# Designing a nanobody against the HARBI1 DDE Tnp4 domain

A methionine on a β-strand, offering both a nonpolar side chain and backbone hydrogen bonding, marked this site on the DDE Tnp4 domain of the human putative nuclease HARBI1.

Target sequence: VDCIHVAIKAPNAEDLSYVNRKGLHSLNCLMVCDIRGTLMTVETNWPGSLQDCAVLQQSSLSSQFEAGMHKDSWLLGDSSFFLRTWLMTPLHIPETPAEYRYNMAHSATHSVIEKTFRTLCSRFRCLDGSKGALQYSPEKSSHIILACCVLHN

Starting nanobody: ELQLVESGGGLVQAGGSLTVSCAASGRTSSIDSMAWSRQAPGKERELVAGIFDVGITDYADTVKGRFTISRDNAKNTLYLQMNSLKPEDTAMYYCAAARTYILLSGFPPDYWGQGTQVTVSG

Backbone model:
């Protein structure tokens, strides 16, 4: 699991809920992929002002795991997320050889979603904020992102 | 509280067509995606078609071009039109719903119906 920001046009001058830490209007998109980089679930309509940990905390995804709907499954997240019984994060200060091996294995597996994001933005240039922002409402932009995710698979 | 009830299954000859329906009742306002899944004898359930609340659809490769998923929001009813049916399409067909956008290879949906049997002879 990880989050990606997709730049959008300001929905109106008074709504700062979409302004991220970089001062850009964006949607914060929560995504899960499998080991092959195939997207499994997406939440594309979170305002860009929300941090990754807040997005996950409020997400339908976290609600499903907390309710025990996926008891035999775990997610891997980076250090921006808080540790949960269902969410594996890197150890901040590994001390033993086993702990270093855990962090190496975690990083190798989690890198799949980072590669998936790069592939997604390379194939669908409208998602790449360096080439401008989506020129639509947050709702329509969210649906465009979803369509790109479906086509990516 | 959300209830899903399938209907329309039956026996059909190979090459034939059939439409199955799913009536949704209860708390429907929080549903972002609906799907059809099937389970053949001795096999695991597989998602074959999905539809999101905005009308975007997706299909498994095994049914693409033959099956069409659709939704009537006014009636809270999900449809699967199945054309050019093959004996390998024989399965129990389940309606499913989720409170998030579930992609076909994704997590299991939150809600399931009881299923309707589709049998393709020939």
């Amino acid at each position: 699991v990880d989050c990606i920001h997709v730049a959008i046009k300001a929905p109106n001058a008074e709504d700062l809920s979409y302004v991220n830490r970089k001062g850009l209007h964006s949607l914060n998109c929560l995504m899960v992929c499998d080991i092959r980089g195939t997207l499994m679930t997406v939440e594309t309509n979170w305002p860009g002002s929300l941090q990754d940990c807040a997005v996950l905390q409020q997400s339908s995804l976290s609600s499903q795991f907390e309710a025990g709907m996926h008891k035999d499954s775990w997610l891997l997240g980076d250090s921006s997320f808080f540790l949960r019984t269902w969410l594996m994060t890197p150890l901040h200060i590994p001390e033993t050889p086993a702990e270093y091996r855990y962090n190496m294995a975690h990083s190798a597996t989690h890198s799949v979603i980072e590669k998936t994001f790069r592939t997604l933005c390379s194939r669908f240039r409208c998602l790449d904020g360096s080439k401008g922002a989506l020129q639509y409402s947050p709702e329509k932009s969210s649906h465009i992102i979803l369509a790109c995710c479906v086509l990516h698979n | 509280e959300l209830q899903l009830v399938e209907s329309g299954g039956g026996l059909v000859q190979a090459g034939g067509s059939l439409t199955v329906s799913c009536a949704a009742s209860g708390r429907t306002s929080s549903i972002d995606s609906m799907a059809w899944s099937r389970q053949a004898p001795g096999k695991e359930r597989e998602l074959v078609a999905g539809i999101f609340d905005v009308g975007i659809t997706d299909y498994a490769d095994t049914v693409k071009g033959r099956f069409t998923i659709s939704r009537d929001n006014a009636k809270n009813t999900l449809y699967l039109q199945m054309n050019s049916l093959k004996p390998e399409d024989t399965a129990m067909y389940y309606c499913a719903a989720a409170r998030t956008y579930i992609l076909l290879s994704g997590f299991p949906p939150d809600y399931w119906g009881q299923g309707t049997q589709v049998t393709v002879s020939g």

All structures and outcomes were inferred from computed models, not measured. Numbering is sequential along each chain, without an antibody scheme.

That methionine, target M40, initially paired backbones with binder L103 in CDR3. CDR3 also reached the target helix carrying S60, L61 and Q64, while CDR2 covered another carrying H143, L146 and V150. Each trial changed the best binder so far, called the parent sequence.

## Trial 1: V54G/P108L

Against the target, V54G/P108L was predicted to perform worse than the parent sequence. Binder V54 had rested against target H143, while P108 only grazed target H70. The variant could not be placed reliably, leaving the cause unclear.

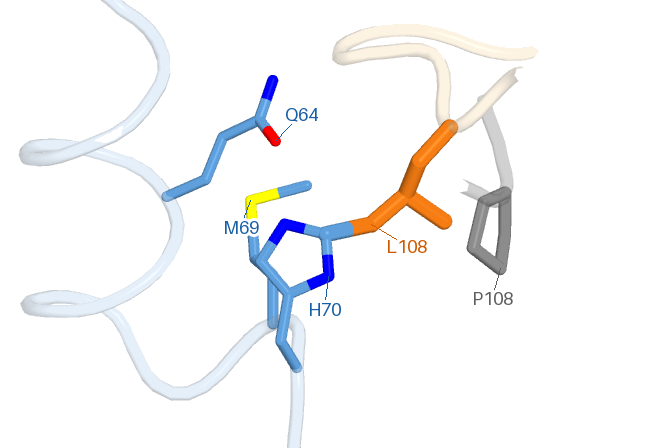
P108L is shown near target Q64, M69 and H70, with the old side chain gray, the new one orange and target residues blue. Each close-up shows one of several predicted models, with close polar atoms joined by dashes; a bond that most other predictions lack is treated as absent in the text.

## Trial 2: V54G/T100G

V54G/T100G seemed to diminish predicted affinity, and no dependable pose emerged. Binder T100 had hydrogen-bonded to target T41 and touched S60. The glycines removed side chains from two contacting loops and may have loosened both.

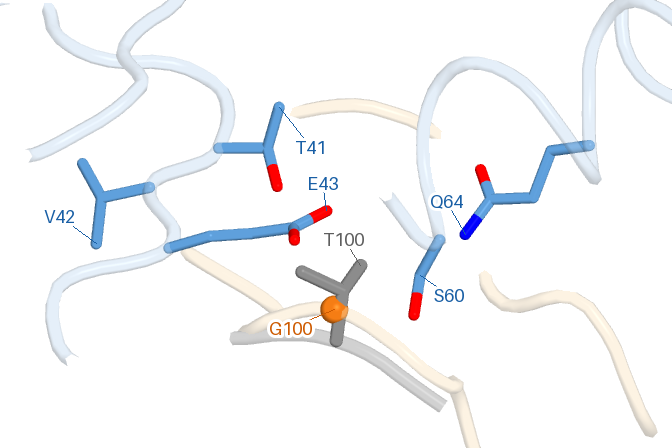
T100G is shown with target T41, E43 and S60.

## Trial 3: F52I/I56V/D110S

When F52I/I56V/D110S was introduced, predicted binding declined and the pose became uncertain. Binder F52 and I56 had together covered target L146, A147 and V150, while D110 hydrogen-bonded to target Q64. The smaller replacements may have fallen short of these partners.

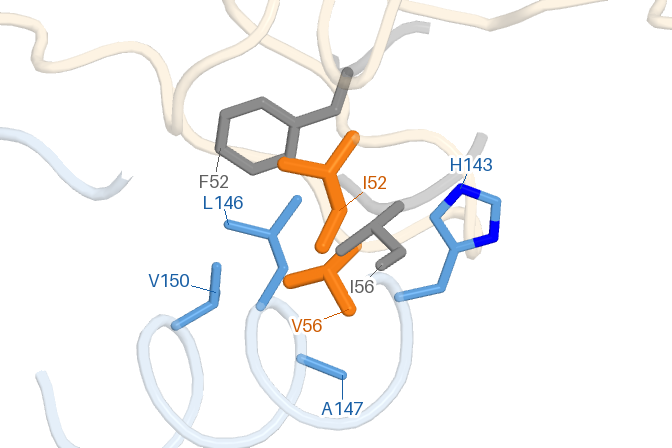
F52I/I56V is shown with target L146, A147 and V150.

## Trial 4: F52T/V54G/D58N

The F52T/V54G/D58N variant was a worse predicted binder than the parent sequence and lacked a reliable pose. All three original residues had touched the target helix between H143 and V150, so reduced coverage there was a plausible cause.

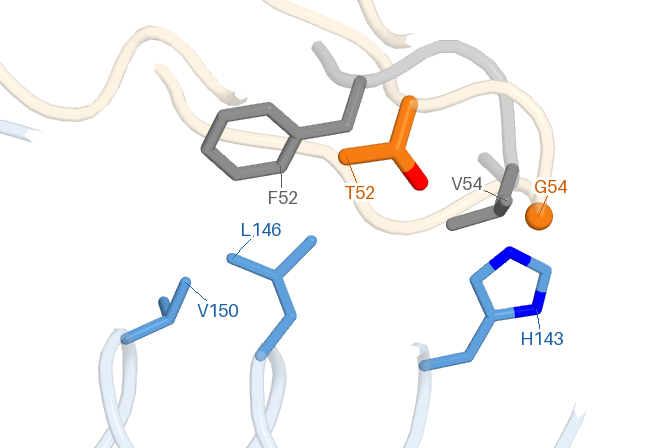
F52T/V54G is shown with target H143, L146 and V150.

## Trial 5: D32K/T100V

With D32K/T100V in place, the binder was predicted to outbind the parent sequence, and both changes were carried forward. V100 gave up the hydrogen bond to target T41 but still touched S60. Binder L103 gained target T41 and V150, and binder S105 hydrogen-bonded to the target L39 backbone, although F107 lost target V32 and F65. Position 32 had no consistent contact before or after, but its contribution could not be separated.

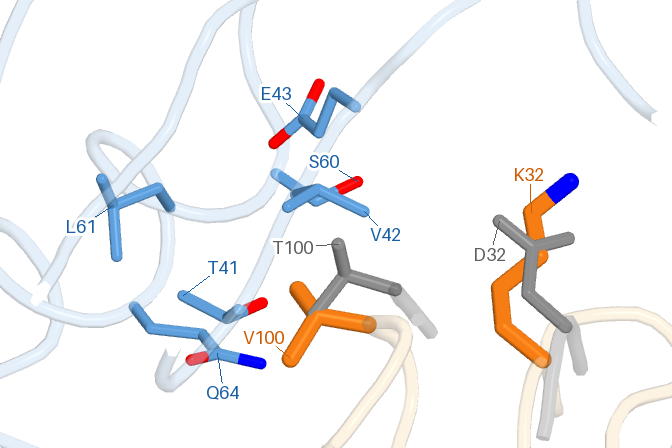
D32K/T100V is shown with target T41, S60 and L61.

## Trial 6: V54G/V100I/S105G

What V54G/V100I/S105G did was reduce predicted binding slightly. I100 added contact with target T41 and E43, and G105 kept a hydrogen bond to target L39. However, G54 scarcely reached target H143, and binder L103 lost target T41 and V150, perhaps outweighing the gains.

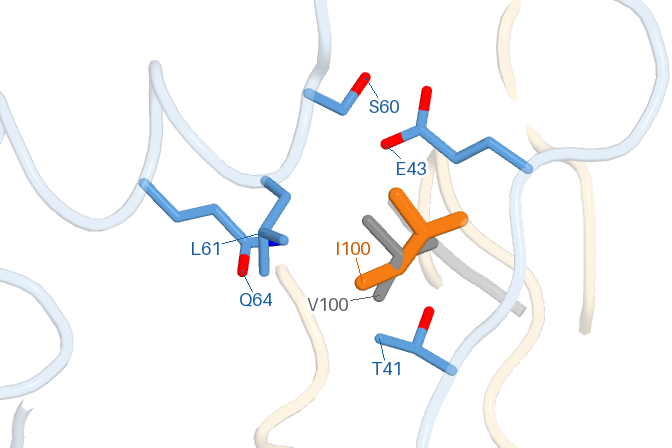
V100I is shown with target T41, E43 and S60.

## Trial 7: V54H/L103D

The V54H/L103D variant performed far worse than the parent sequence in the prediction, with no trustworthy pose. Binder L103 had nestled among target L39, M40, T41, V42, C149 and V150. Burying a carboxylate in that largely nonpolar pocket was probably costly, though V54H may have contributed.

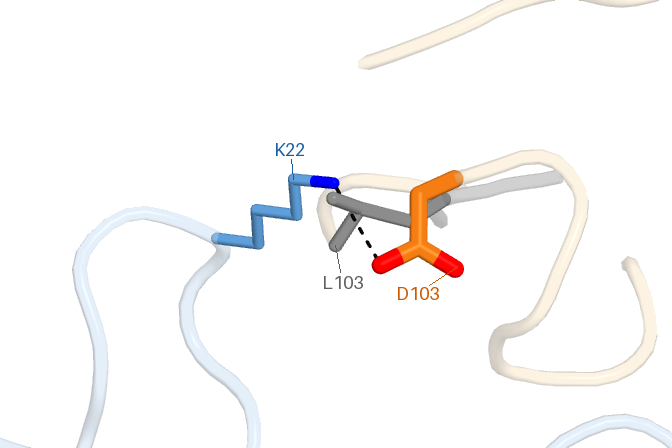
L103D is shown with target K22, the old binder overlaid on the new pose.

## Trial 8: V100S/L103H/F107Q

V100S/L103H/F107Q seemed to diminish modelled affinity sharply, leaving the placement uncertain. Three nonpolar contacts turned polar, including binder F107, which had lain against target M40, T41, L61 and H70. Lost hydrophobic burial was the likely explanation.

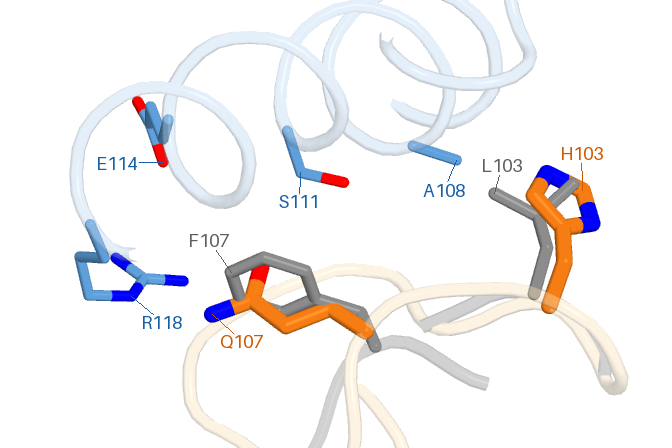
L103H/F107Q is shown with target S111, E114 and R118, the old binder overlaid on the new pose.

## Trial 9: F52T/D58N/S105N

When F52T/D58N/S105N was introduced, predicted binding held steady, and the parent sequence was retained. All three positions lost consistent target contact. New contacts, including binder R99 with target S60 and binder L104 with target D34, may have compensated.

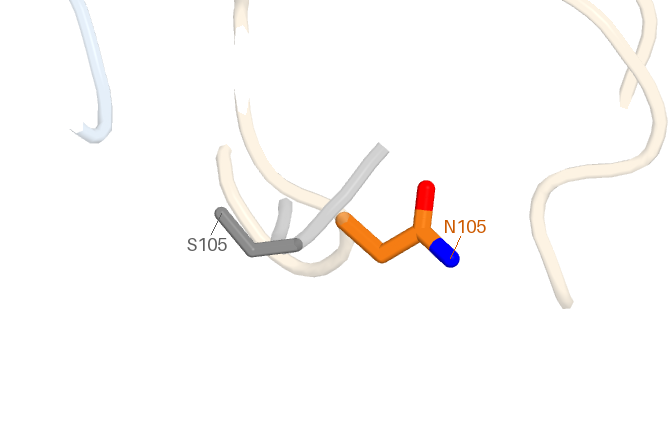
S105N is shown with the old binder overlaid on the new pose and no target residue near enough to draw.

## Trial 10: D58N/V100T/S105G

The D58N/V100T/S105G variant was about as good a predicted binder as the parent sequence and was not adopted. T100 hydrogen-bonded to target T41 and the V42 backbone, G105 stayed bonded to target L39, and N58 only brushed target V150. Polar gains apparently balanced lost packing.

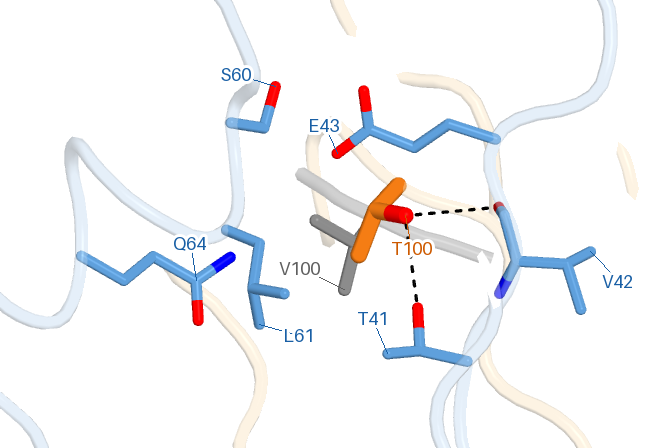
V100T is shown with target T41, V42 and S60.

## Trial 11: F52V/L103M

With F52V/L103M in place, the modelled binder fell far below the parent sequence and had no reliable pose. Valine removed the ring that had covered target L146 and V150, while flexible methionine may have fitted the leucine's pocket poorly. Either could have been responsible.

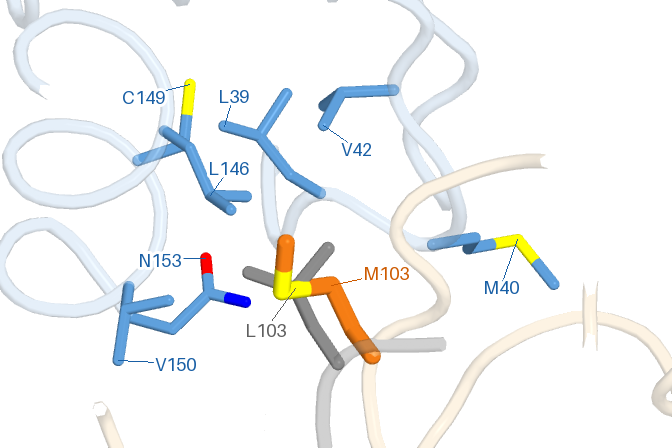
L103M is shown with target L39, M40, C149 and V150.

## Trial 12: I56L/V100L/L104G

The effect of I56L/V100L/L104G was to boost predicted binding, and all three changes were carried forward. L100 touched target E43, L61 and Q64 as well as S60, while L56 retained target L146 and A147. Where L104 had made no consistent contact, G104 paired its backbone with target M40. Broader packing and added strand pairing plausibly outweighed the lost bond from binder S105 to target L39.

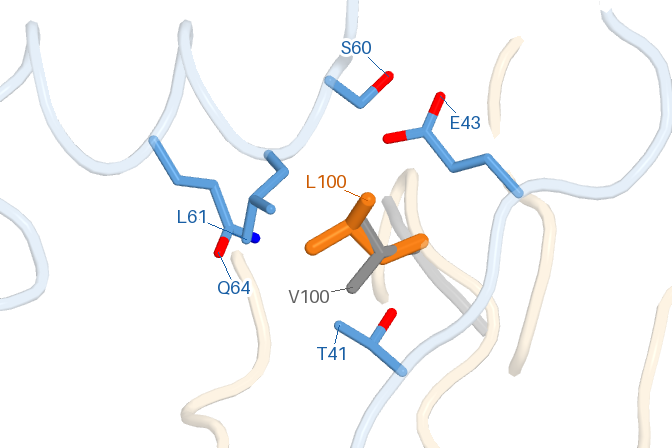
V100L is shown with target E43, S60, L61 and Q64.

## Trial 13: V54N/G104Y

V54N/G104Y was predicted to perform on par with the parent sequence, which was kept. N54 still touched target H143, and Y104 preserved the backbone bond to target M40 while leaning against that residue. The bond evidently did not require glycine.

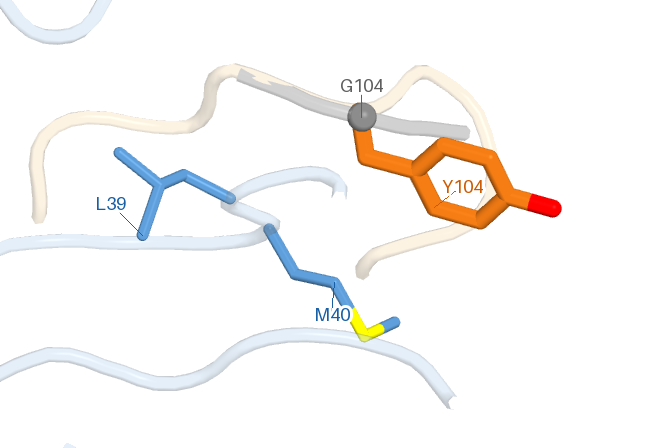
G104Y is shown with target L39 and M40.

## Trial 14: L100H/G104M/P109I

L100H/G104M/P109I seemed to diminish predicted affinity greatly, and no convincing pose remained. Polar histidine may have suited the leucine's place beside target L61 poorly. Replacing a glycine and a proline could also have reshaped CDR3.

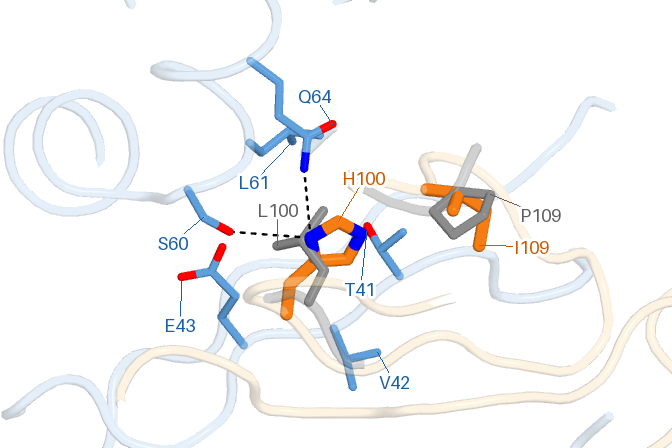
L100H/P109I is shown with target E43, S60, L61 and Q64.

## Trial 15: T28I/S105G/P108Y

When T28I/S105G/P108Y was introduced, computed binding held steady, so the parent sequence stayed. Y108 reached beyond target H70 to T41, L61 and F65, and its backbone hydrogen-bonded to target Q64. I28 and G105 made no consistent contact. CDR2 losses, including binder L56 leaving target L146 and A147, may have offset the gain.

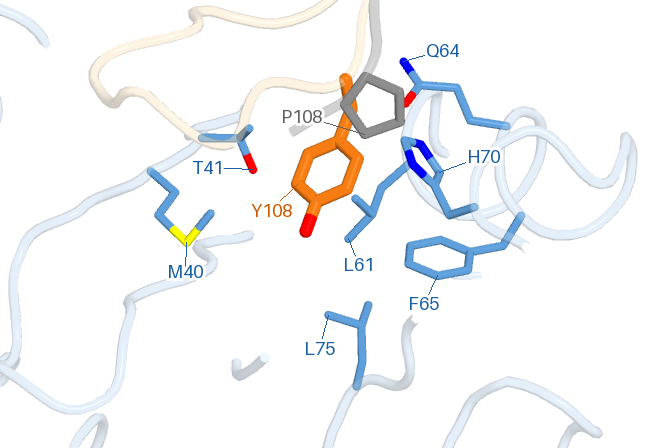
P108Y is shown with target L61, F65 and H70, the old binder overlaid on the new pose.

## Trial 16: V54G/P108Y/P109A

The V54G/P108Y/P109A variant was a better predicted binder than the parent sequence and replaced it. Where proline had touched only target H70, Y108 also met M40, T41, L61 and F65, with its backbone bonded to Q64. G54 only grazed target H143, but binder D53 now hydrogen-bonded to that histidine. Since P108Y had brought no net gain in trial 15, its companions probably mattered, with A109 perhaps relaxing the loop.

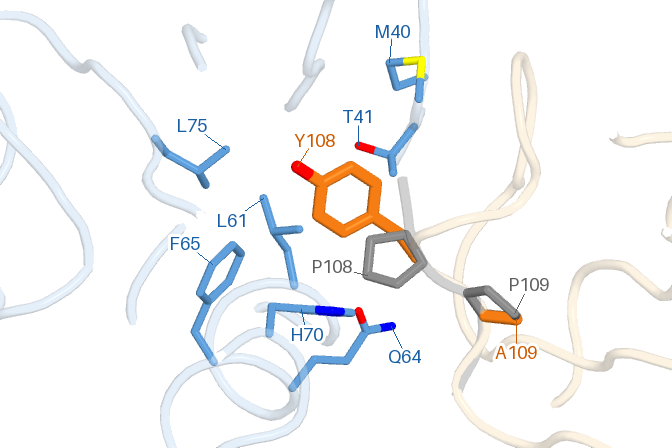
P108Y/P109A is shown with target M40, L61, F65 and H70, the old binder overlaid on the new pose.

## Trial 17: L100D/S105L/Y108V

With L100D/S105L/Y108V in place, the binder was predicted to underperform the parent sequence by a wide margin, and its placement was unreliable. Aspartate put a negative charge where leucine had touched target E43 and L61, inviting repulsion. Valine was probably too small for the tyrosine's pocket.

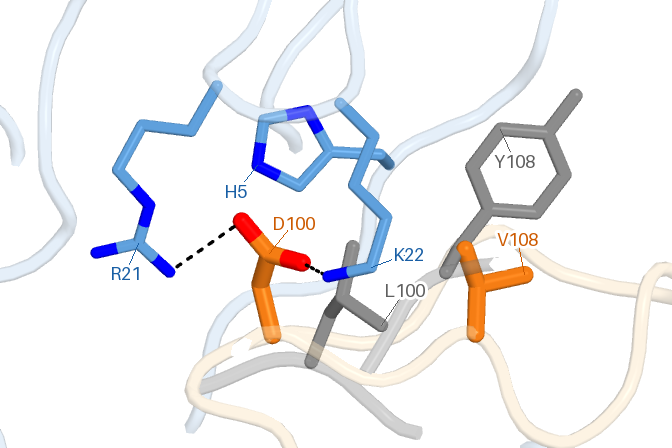
L100D/Y108V is shown with target H5, R21 and K22, the old binder overlaid on the new pose.

## Trial 18: F52T/S105G

What F52T/S105G did was reduce predicted binding steeply. T52 kept target L146, but both it and binder D58 lost target V150, while G105 lost only a glancing contact with target M40. These shifts did not fully explain the drop. Each change had appeared in neutral variants, so the ring of F52 may have mattered more in this parent sequence.

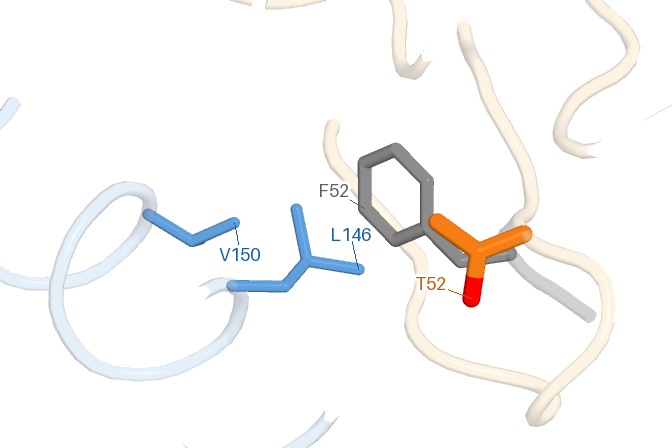
F52T is shown with target L146 and V150.

## The resulting design and what the predictions favored

The best design came from trial 16 and carried D32K/V54G/I56L/T100L/L104G/P108Y/P109A. It was predicted to bind far better than the start, with moderate confidence in its interface.

Final sequence: ELQLVESGGGLVQAGGSLTVSCAASGRTSSIKSMAWSRQAPGKERELVAGIFDGGLTDYADTVKGRFTISRDNAKNTLYLQMNSLKPEDTAMYYCAAARLYILGSGFYADYWGQGTQVTVSG

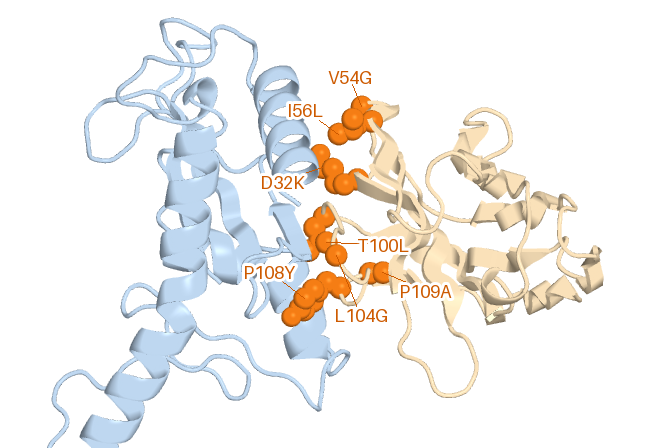
The final complex is shown with the target pale blue, the binder pale orange and side chains differing from the start as orange spheres.

The predictions favored a CDR3 that paired its backbone with target V42 and M40 through binder Y101 and L103. Around that pairing, they favored leucine at 103 against target L39, M40 and C149, leucine at 100 beside target S60 and L61, and tyrosine at 108 near target F65 and H70, accompanied by A109 and G54. Nonpolar binder F52 and L56 covered the target helix around V150, while binder D53 and D110 hydrogen-bonded to target H143 and Q64, respectively.

The predictions disfavored variants that replaced L103, put aspartate or histidine at 100, or removed the ring at 107 or 108, and usually those that shrank F52. Because changes always came in groups, these preferences applied to combinations and did not establish any single residue's effect.